Designing an antibody Fv against a bacterial ferritin

The target is ferritin from Francisellaceae: MISKRLLYALNDQFNYELESANIYLAMAGYTADLGLGGFTNWFMAQYEEELFHAKKIMKFISDKNGRIEVKSVAAPQNNFNSLLEVFQATLVHKQEVSTRFYDLMNIALEEKEHSTKSFLQWFIDEQVEEATVGDMINKIKFVKDSGLYLLDQEAAKRNFNAPSL

The starting antibody Fv is: VH: QVQLVQSGPEVKKPGASVKVSCKASGYTFRYQNISWVRQAPGQGLEWLGWIRDYIGKKNYAQKFQGRVTMTTDTSTSTASMELRSLRSDDTAVYYCARTIFERSRDDGSKLTLAIDPWGQGTLVTVSS VL: DIQMTQSPVSLSASVGDRVTITCRASQSISDGLNWYQQKPGRAPKLLIYYGDFLQTGGPSRFSGRGSETEFSLTISSLQPEDFATYYCQQTYSSPSTFGQGTKLEIK

Predicted structure:
């Protein structure tokens, strides 16, 4: 049986995943304006991943006989000084998301809510994505302006195929 | 069950520093958040600040800014609070307490705290 | 800083009584309020968080209500073990602040 405390916290995370989707959508808009179609694809894939995360949380809430409440979300940053700044902001945001899931895990553990602990572990295991962003930051620093075309071609290869819920 | 065990009592002179430690056990998740609160003899409770383990963020009460340092050591599950430039009115029992960060029901951009359990307390006496 | 004002400061009551302690914030704190019980020589113990959530394993005779600036803690039927000092705390704004305490004594 899931407490109202835990259901409330999961609903907050559901809305934060929608906010996260908007953050990556704004980054895609910035890279599109620069003519970087590969990086635009990369951020659109991330946008789709965040929407999948929101749906996954909604399904879990419904499976526990809860109901989501959709709330307003903050407007994202739209303006950046460089592609490097976009990816640095991406890393900072992913670290914040990890912090939020750790906070949720602490609640689930305090309440000994094993089904929620198991559910949250999937999101915590996504730590690999932070390393991927870190690698891209390093590559952007190495190639500077002259090598961005090659990195853009690599970014164009990213796909997101939503797994089953 | 989470338990917090604090270091023993301290007697200090004005102008000295004290470091109080707090060791957590019973956690299954490695990252811990800790608040520090003190209580002068016969008085109420006064919040000093908190520390978040994963990102290393800290928030100190303005009154203690510049005199307090809070740290964590994830490998030993230990949090520490150092208070410098001690005064006689710093005589108090100092508590560490496990802190769970949660979002406000009305505004998900605002954090609220659930602070439980508390350590047993560490008496720090500052006298000439 | 947000001031937290408890009333009464001291209260005497009999076993079985219904007791209400109030806590007023100097500005809105939404639902960011905790209630603690502290017995002599012991650390505080969390009873109620977020204004109205009972901490796991807490006795059901304790309840909290309120929001924004006005909050209360109610004990529906006072027991001998409820003899303690009670503190409210806002955790909404830094620095977090406590009420001055309410000492509950048995008549």
């Amino acid at each position: 049986m899931i407490s109202k405390r835990l259901l409330y916290a999961l609903n907050d995370q559901f809305n934060y995943e929608l906010e996260s989707a908007n953050i990556y959508l704004a980054m895609a808009g910035y890279t599109a304006d620069l003519g970087l179609g590969g990086f635009t694809n990369w951020f659109m894939a991330q946008y789709e991943e965040e929407l999948f995360h929101a749906k996954k949380i909604m399904k879990f809430i419904s499976d526990k006989n809860g109901r989501i409440e959709v709330k307003s979300v903050a407007a994202p940053q739209n303006n950046f000084n460089s592609l490097l700044e976009v990816f640095q902001a991406t890393l900072v945001h992913k670290q914040e998301v990890s912090t939020r899931f750790y906070d949720l895990m602490n609640i689930a553990l305090e309440e000994k809510e094993h089904s929620t602990k198991s559910f949250l572990q999937w999101f915590i295991d996504e730590q690999v994505e932070e390393a991927t962003v870190g690698d891209m930051i390093n590559k952007i620093k190495f190639v500077k302006d002259s090598g961005l075309y090659l990195l853009d071609q690599e970014a164009a290869k990213r796909n997101f195929n939503a797994p089953s819920l | 069950q989470v338990q917090l065990v604090q270091s023993g009592p301290e007697v200090k002179k004005p102008g000295a520093s004290v470091k109080v430690s707090c060791k957590a056990s019973g956690y299954t998740f490695r990252y811990q958040n800790i608040s520090w609160v003190r209580q002068a003899p016969g008085q109420g409770l006064e919040w000093l600040g908190w520390i978040r383990d994963y990102i290393g963020k800290k928030n100190y009460a303005q009154k203690f800014q510049g005199r307090v340092t809070m740290t964590t050591d994830t490998s030993t599950s230990t949090a520490s609070m150092e208070l410098r430039s001690l005064r006689s009115d710093d005589t108090a029992v100092y508590y560490c307490a496990r802190t769970i960060f949660e979002r406000s029901r009305d505004d998900g951009s605002k954090l609220t705290l659930a602070i439980d359990p508390w350590g047993q307390g560490t008496l720090v006496t500052v006298s000439s | 800083d947000i001031q937290m004002t408890q009333s009464p400061v001291s209260l005497s009551a009999s076993v079985g009584d219904r007791v209400t302690i109030t806590c007023r914030a100097s500005q809105s704190i939404s639902d960011g309020l905790n209630w603690y019980q502290q017995k002599p020589g012991r650390a505080p113990k969390l009873l109620i968080y977020y204004g109205d959530f009972l901490q796991t394993g807490g006795p059901s005779r304790f309840s909290g209500r309120g929001s924004e600036t006005e909050f209360s803690l109610t004990i529906s039927s006072l027991q001998p073990e409820d003899f303690a000092t009670y503190y409210c705390q806002q955790t909404y704004s830094s620095p977090s602040t406590f009420g001055q305490g309410t000492k509950l004594e048995i008549k």

The site is a helical surface where Tyr8, Tyr102, Met105, Ile107 and Leu109 lie among charged residues such as Arg5, Glu96, Asp103 and Glu110. Antibody residues are marked HC (heavy chain) or LC (light chain) and numbered sequentially along each chain; unmarked residues belong to ferritin. All structures and binding effects here are computed, not measured. Each mutant is built from and compared with the reference, the best design so far.

HC Arg52, in CDR-H2, forms a salt bridge with Asp103. What does HC R52I do? Predicted binding is far weaker, and no reliable pose emerges. Isoleucine is short and uncharged, so losing the bridge is the likely cause.

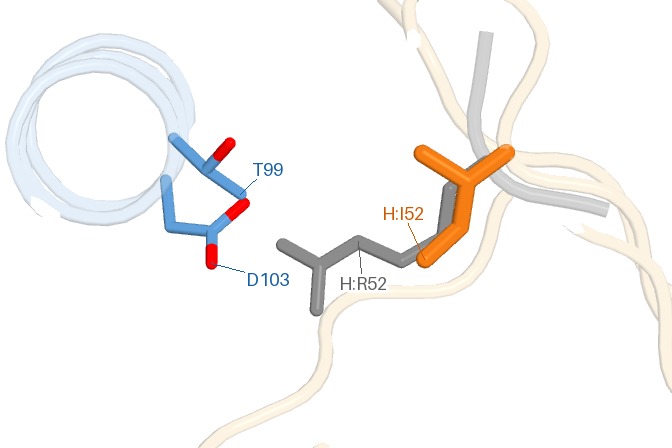
HC R52I is overlaid on the reference pose near Thr99 and Asp103, with the old side chain gray, the new one orange and target residues blue. Dashes in these pictures mark polar contacts in a single prediction; the description keeps to bonds found in a majority of the models.

In CDR-H3, HC Phe101 grazes Asp103 and HC Arg105 rests against Tyr8. How do HC F101V and HC R105F fare together? This mutant is much less likely to bind, by the model. Its placement is uncertain, and neither swap can be singled out.

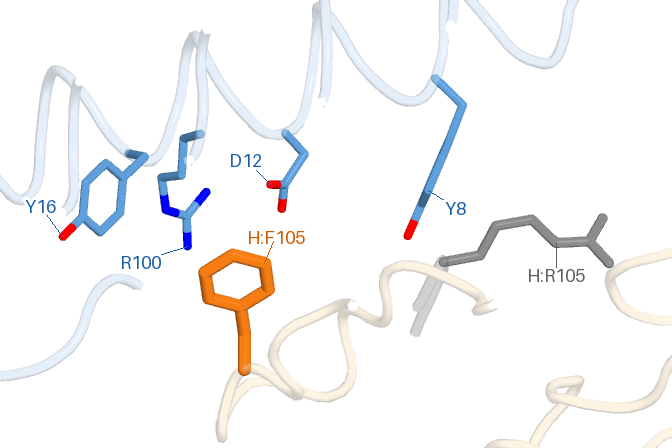
HC R105F is overlaid on the reference pose near Tyr8, Asp12, Tyr16 and Arg100.

HC Ile100 lies against Asn106, Ile107 and Glu110, while the framework residue LC Tyr49 meets Arg5. What follows from HC I100R with LC Y49W? Predicted binding becomes much weaker, with no dependable pose. Either larger side chain might crowd the interface.

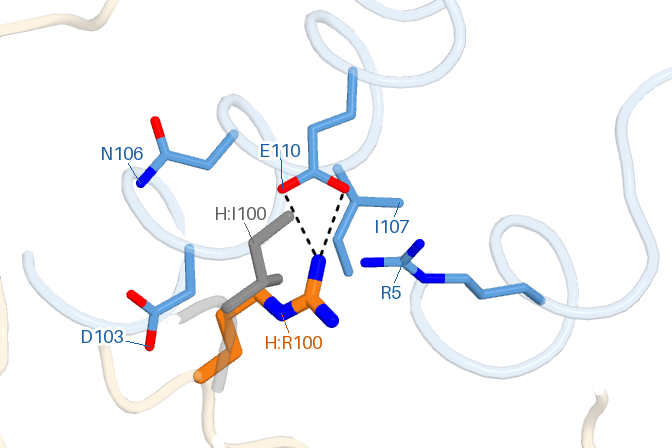
HC I100R is shown with Arg5, Asn106, Ile107 and Glu110.

What if the residues beside Asp103 and Tyr8 take polar rings, through HC F101H and HC R105Y? By the model, binding is far less likely. No trustworthy complex is available to show which swap does the harm.

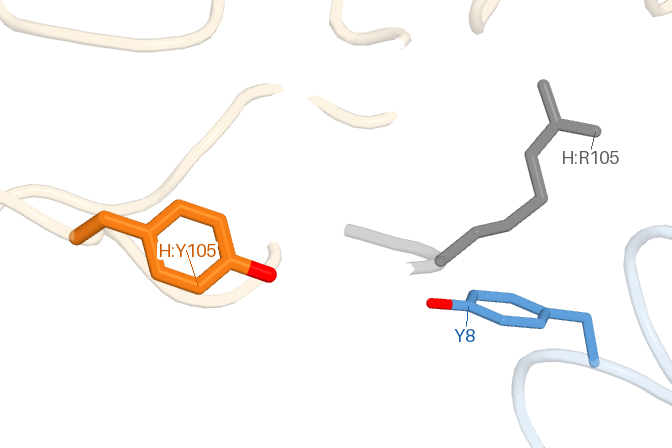
HC R105Y is overlaid on the reference pose beside Tyr8.

HC Phe101 has only light contact with Asp103. What does HC F101Y do alone? It leaves predicted binding far weaker and the pose unresolved. The old contact hardly explains this, though the ring may occupy a space that cannot accommodate a hydroxyl.

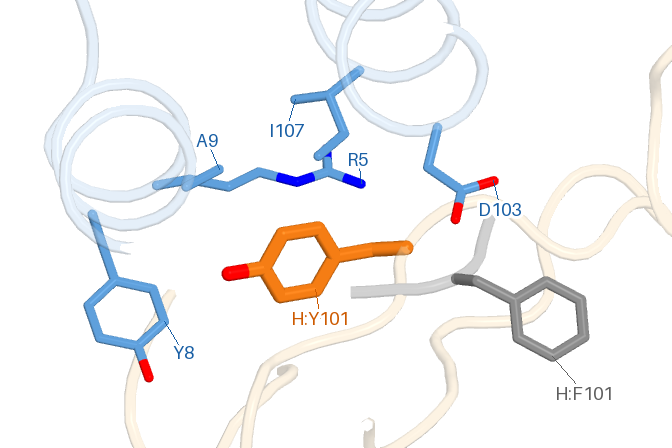
HC F101Y is overlaid on the reference pose among Arg5, Tyr8, Ala9, Asp103 and Ile107.

HC Tyr54, in CDR-H2, sits against Ser98 and Tyr102 and hydrogen-bonds to Glu130; HC Gly108, in CDR-H3, brushes Asp12 and Arg100. What comes of HC Y54H with HC G108P? Predicted binding is far stronger, and this mutant becomes the reference.

HC His54 stays against Tyr102 and hydrogen-bonds to Thr99, which HC Arg52 now also contacts. HC Pro108 only skims Tyr8 and Asp12. HC Asp116 is no longer close to the like-charged Glu110, and LC Phe53 leaves Arg5. The smaller ring may fit better, or proline may stiffen the loop, but the two effects cannot be separated.

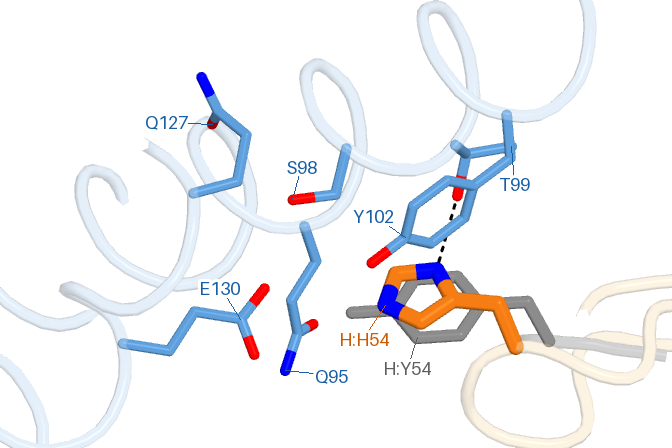
HC Y54H is shown with Ser98, Thr99, Tyr102 and Glu130.

HC Phe101 now lightly touches both Asp103 and Ile107. How does HC F101N compare? The mutant is far less likely to bind, by the model, and has no convincing pose. Since tyrosine also fares badly, this position probably needs a nonpolar ring, perhaps to support the loop.

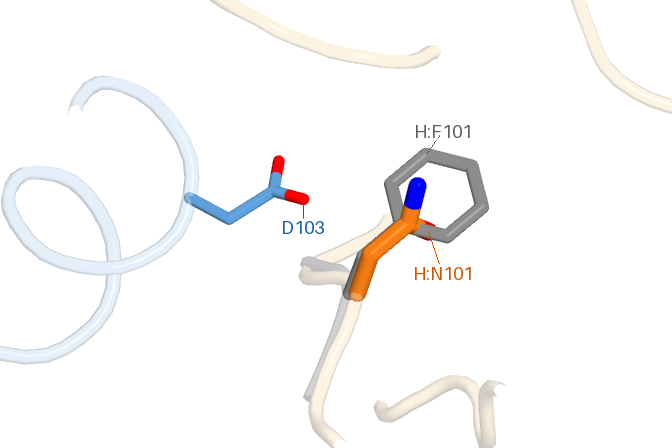
HC F101N is shown beside Asp103.

HC His54 hydrogen-bonds to Thr99 and leans on Tyr102. What happens with HC H54L? Predicted binding is weaker. Leucine keeps the Tyr102 contact but cannot make the hydrogen bond, and HC Gln32 loses its own bond to Asn106. This suggests that histidine contributes polar contact as well as shape.

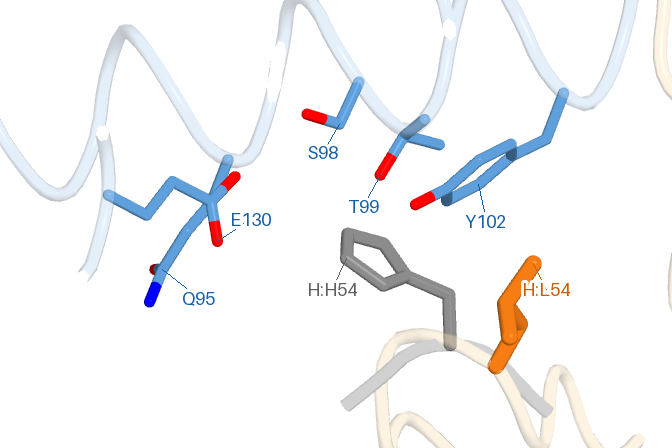
HC H54L is shown with Gln95, Ser98, Thr99 and Tyr102.

HC Arg52 contacts Thr99 and pairs with Asp103, while HC Ile100 meets Asn106 and Glu110. What is the effect of HC R52K plus HC I100N? Binding is much less likely, by the model, and no pose is reliable. Lysine keeps the charge but lacks arginine's broad hydrogen-bonding tip, and asparagine gives up nonpolar surface; either could be responsible.

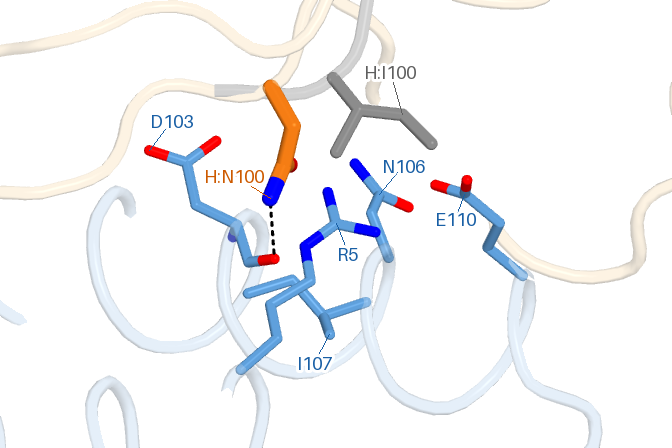
HC I100N is shown with Asp103, Asn106, Ile107 and Glu110.

Neither HC Ala114 in CDR-H3 nor LC Thr91 in CDR-L3 consistently touches ferritin. What do HC A114H and LC T91S do? The mutant is more likely to bind, by the model, and both swaps enter the reference.

HC His114 reaches Glu110 with a hydrogen bond, while LC Ser91 still makes no lasting contact. LC Phe53 returns to Arg5, and HC Arg103 loses its packing against Asp12. The new bond is a plausible source of the gain, although neither swap is tested alone.

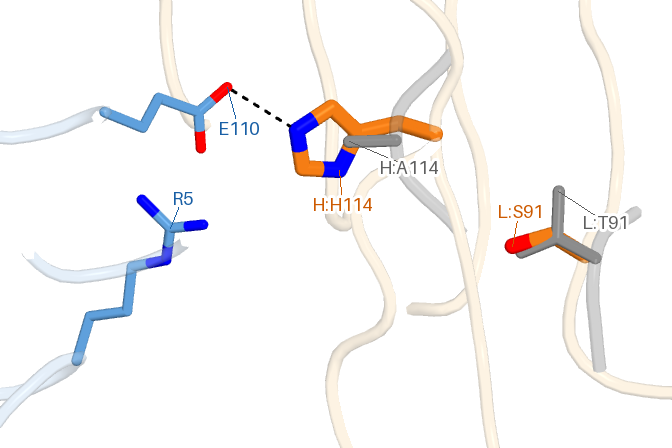
HC A114H and LC T91S are shown with Arg5 and Glu110.

What does HC R52L do, putting leucine where arginine meets Thr99 and Asp103? The result is far weaker predicted binding, without a settled pose. Like isoleucine, leucine offers Asp103 no opposite charge, which probably accounts for the loss.

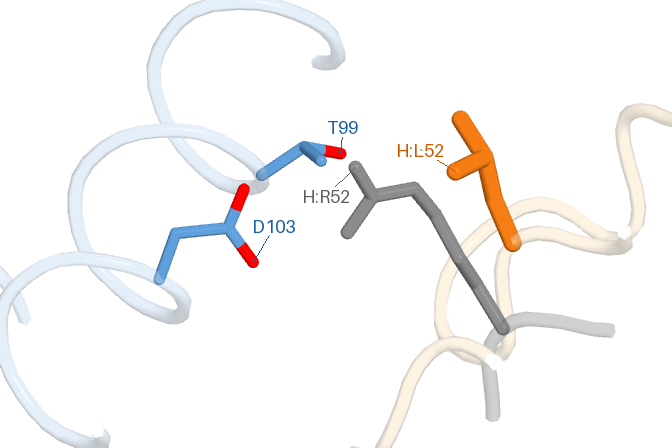
HC R52L is shown with Thr99 and Asp103.

Methionine is closer to arginine in length and flexibility. How does HC R52M fare against the same Thr99 and Asp103? By the model, it too is much less likely to bind, and it cannot be placed with confidence. A long side chain apparently does not suffice without the charged tip.

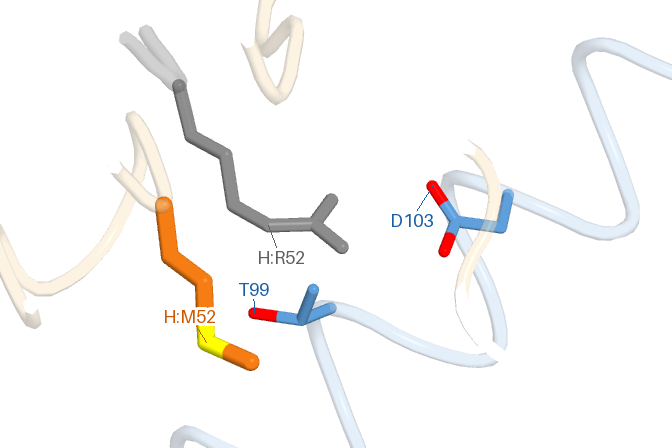
HC R52M is shown with Thr99 and Asp103.

HC Thr28, in CDR-H1, just reaches Leu109, and HC Ser104, in CDR-H3, has no stable target contact. What about HC T28A with HC S104G? Predicted binding is far weaker.

HC Ala28 makes no steady contact. The backbone of HC Gly104 hydrogen-bonds to Tyr8 and HC Tyr31 gains Ile124, but HC Phe29 loses Met105 and Ile124, and HC His54 loses Gln95. Either swap may shift a loop enough to spoil its neighbors' packing.

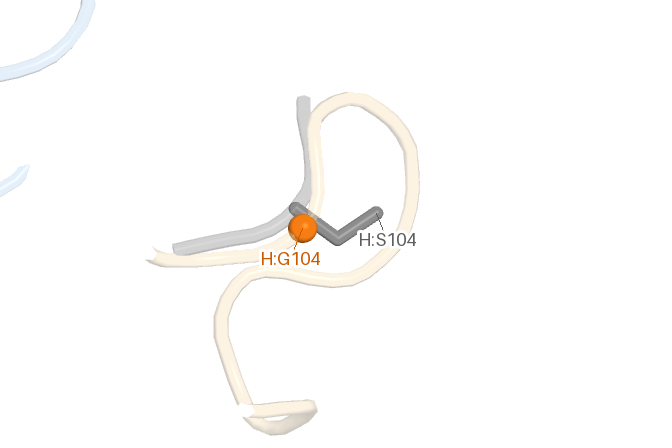
HC S104G is shown, with no target residue near enough to draw.

LC Tyr49 lies against Arg5 and hydrogen-bonds to it. What does LC Y49F change? Predicted binding is stronger, so the swap joins the reference. LC Phe49 keeps the packing without the hydrogen bond. The contacts do not explain the gain, though the hydroxyl may cost more to strip of water than its bond repays.

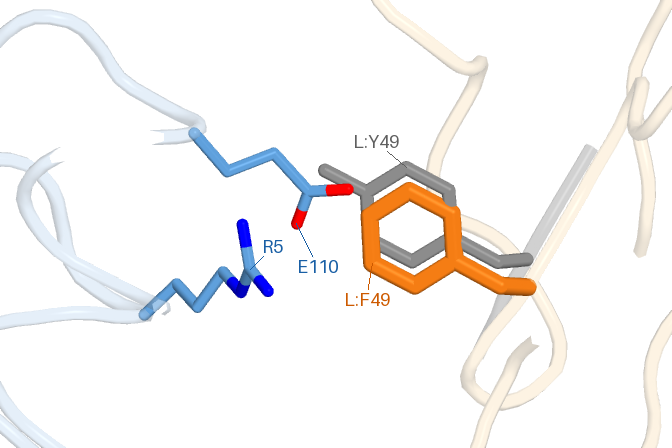
LC Y49F is shown with Arg5 and Glu110.

HC Arg103 forms a salt bridge with Glu96 but sits near the positive Arg100. How does HC R103Y turn out? This mutant is less likely to bind, by the model. Tyrosine settles against Arg100 and removes the repulsion, but the lost bridge seems to be worth more.

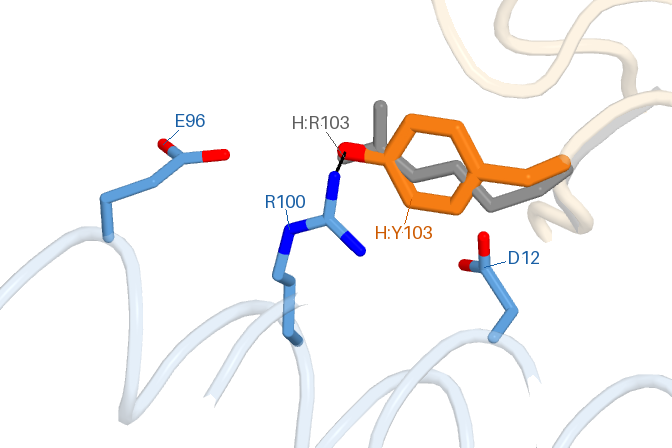
HC R103Y is shown with Asp12, Glu96 and Arg100.

HC Lys57, in CDR-H2, also pairs with Glu96, and LC Phe49 rests on Arg5. What results from HC K57H with LC F49R? Predicted binding is much weaker. HC His57 has no persistent contact, LC Arg49 brings a like charge up to Arg5, and LC Phe53 loses its hold there. Both lost attraction and added repulsion could contribute.

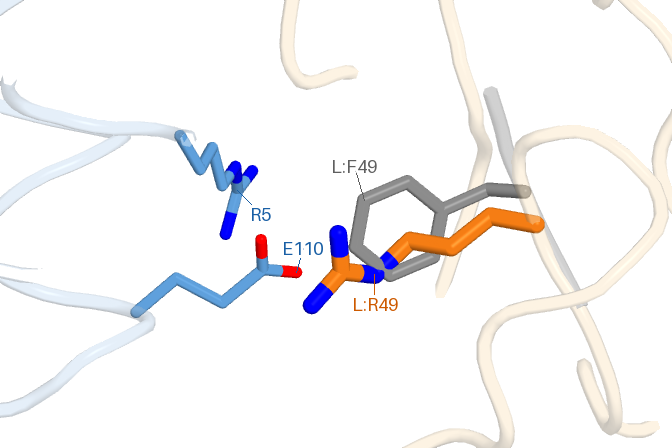
LC F49R is shown with Arg5 and Glu110.

HC Asn33, in CDR-H1, makes glancing contact with Asp103 and Asn106. What does HC N33T do? It makes binding far less likely, by the model. HC Thr33 has no regular target partner, and although HC Ile100 gains Asn106, HC Phe29 comes away from Tyr102, Met105 and Leu109. The branched threonine may reshape the loop that presents this ring.

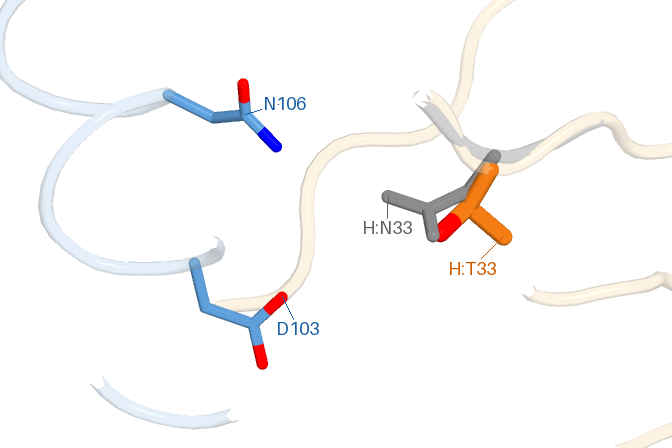
HC N33T is shown with Asp103 and Asn106.

The best design carries HC Y54H, HC G108P, HC A114H, LC Y49F and LC T91S. Its predicted binding is far stronger than the starting design's, and its interface is modelled with confidence.

Its sequence is: VH: QVQLVQSGPEVKKPGASVKVSCKASGYTFRYQNISWVRQAPGQGLEWLGWIRDHIGKKNYAQKFQGRVTMTTDTSTSTASMELRSLRSDDTAVYYCARTIFERSRDDPSKLTLHIDPWGQGTLVTVSS VL: DIQMTQSPVSLSASVGDRVTITCRASQSISDGLNWYQQKPGRAPKLLIFYGDFLQTGGPSRFSGRGSETEFSLTISSLQPEDFATYYCQQSYSSPSTFGQGTKLEIK

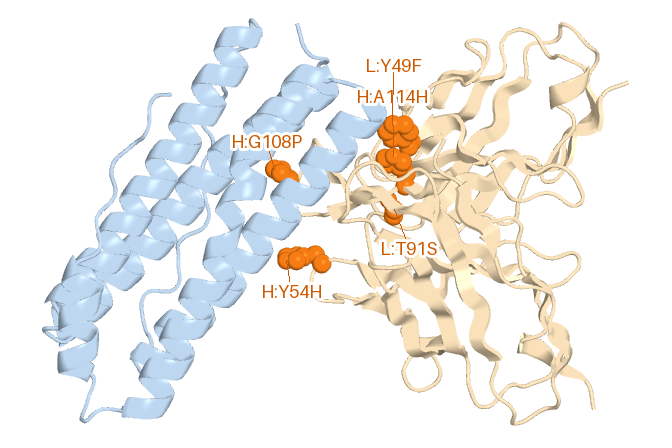
The final complex shows ferritin in pale blue and the antibody in pale orange, with changed side chains as orange spheres.

The predictions favor a binder that meets this ferritin's acidic residues with positive or hydrogen-bonding side chains. The clearest case is HC Arg52 against Asp103, joined by HC Lys57 and HC Arg103 against Glu96, and by HC His114 and LC Gln55 at Glu110. A compact polar ring, HC His54, suits Thr99 and Tyr102. Arg5 is best met by the acidic HC Glu102 and the neutral rings of LC Phe49 and LC Phe53.

They also favor keeping HC Phe29 on the hydrophobic patch of Tyr102, Met105, Leu109 and Ile124, and retaining the packing of HC Ile100, HC Phe101 and HC Arg105. They argue against uncharged replacements for HC Arg52, polar replacements for HC Phe101 and, less certainly, positive charge beside Arg5. Even a residue with little direct contact, such as HC Asn33, appears worth preserving when changing it disturbs a neighbor's packing.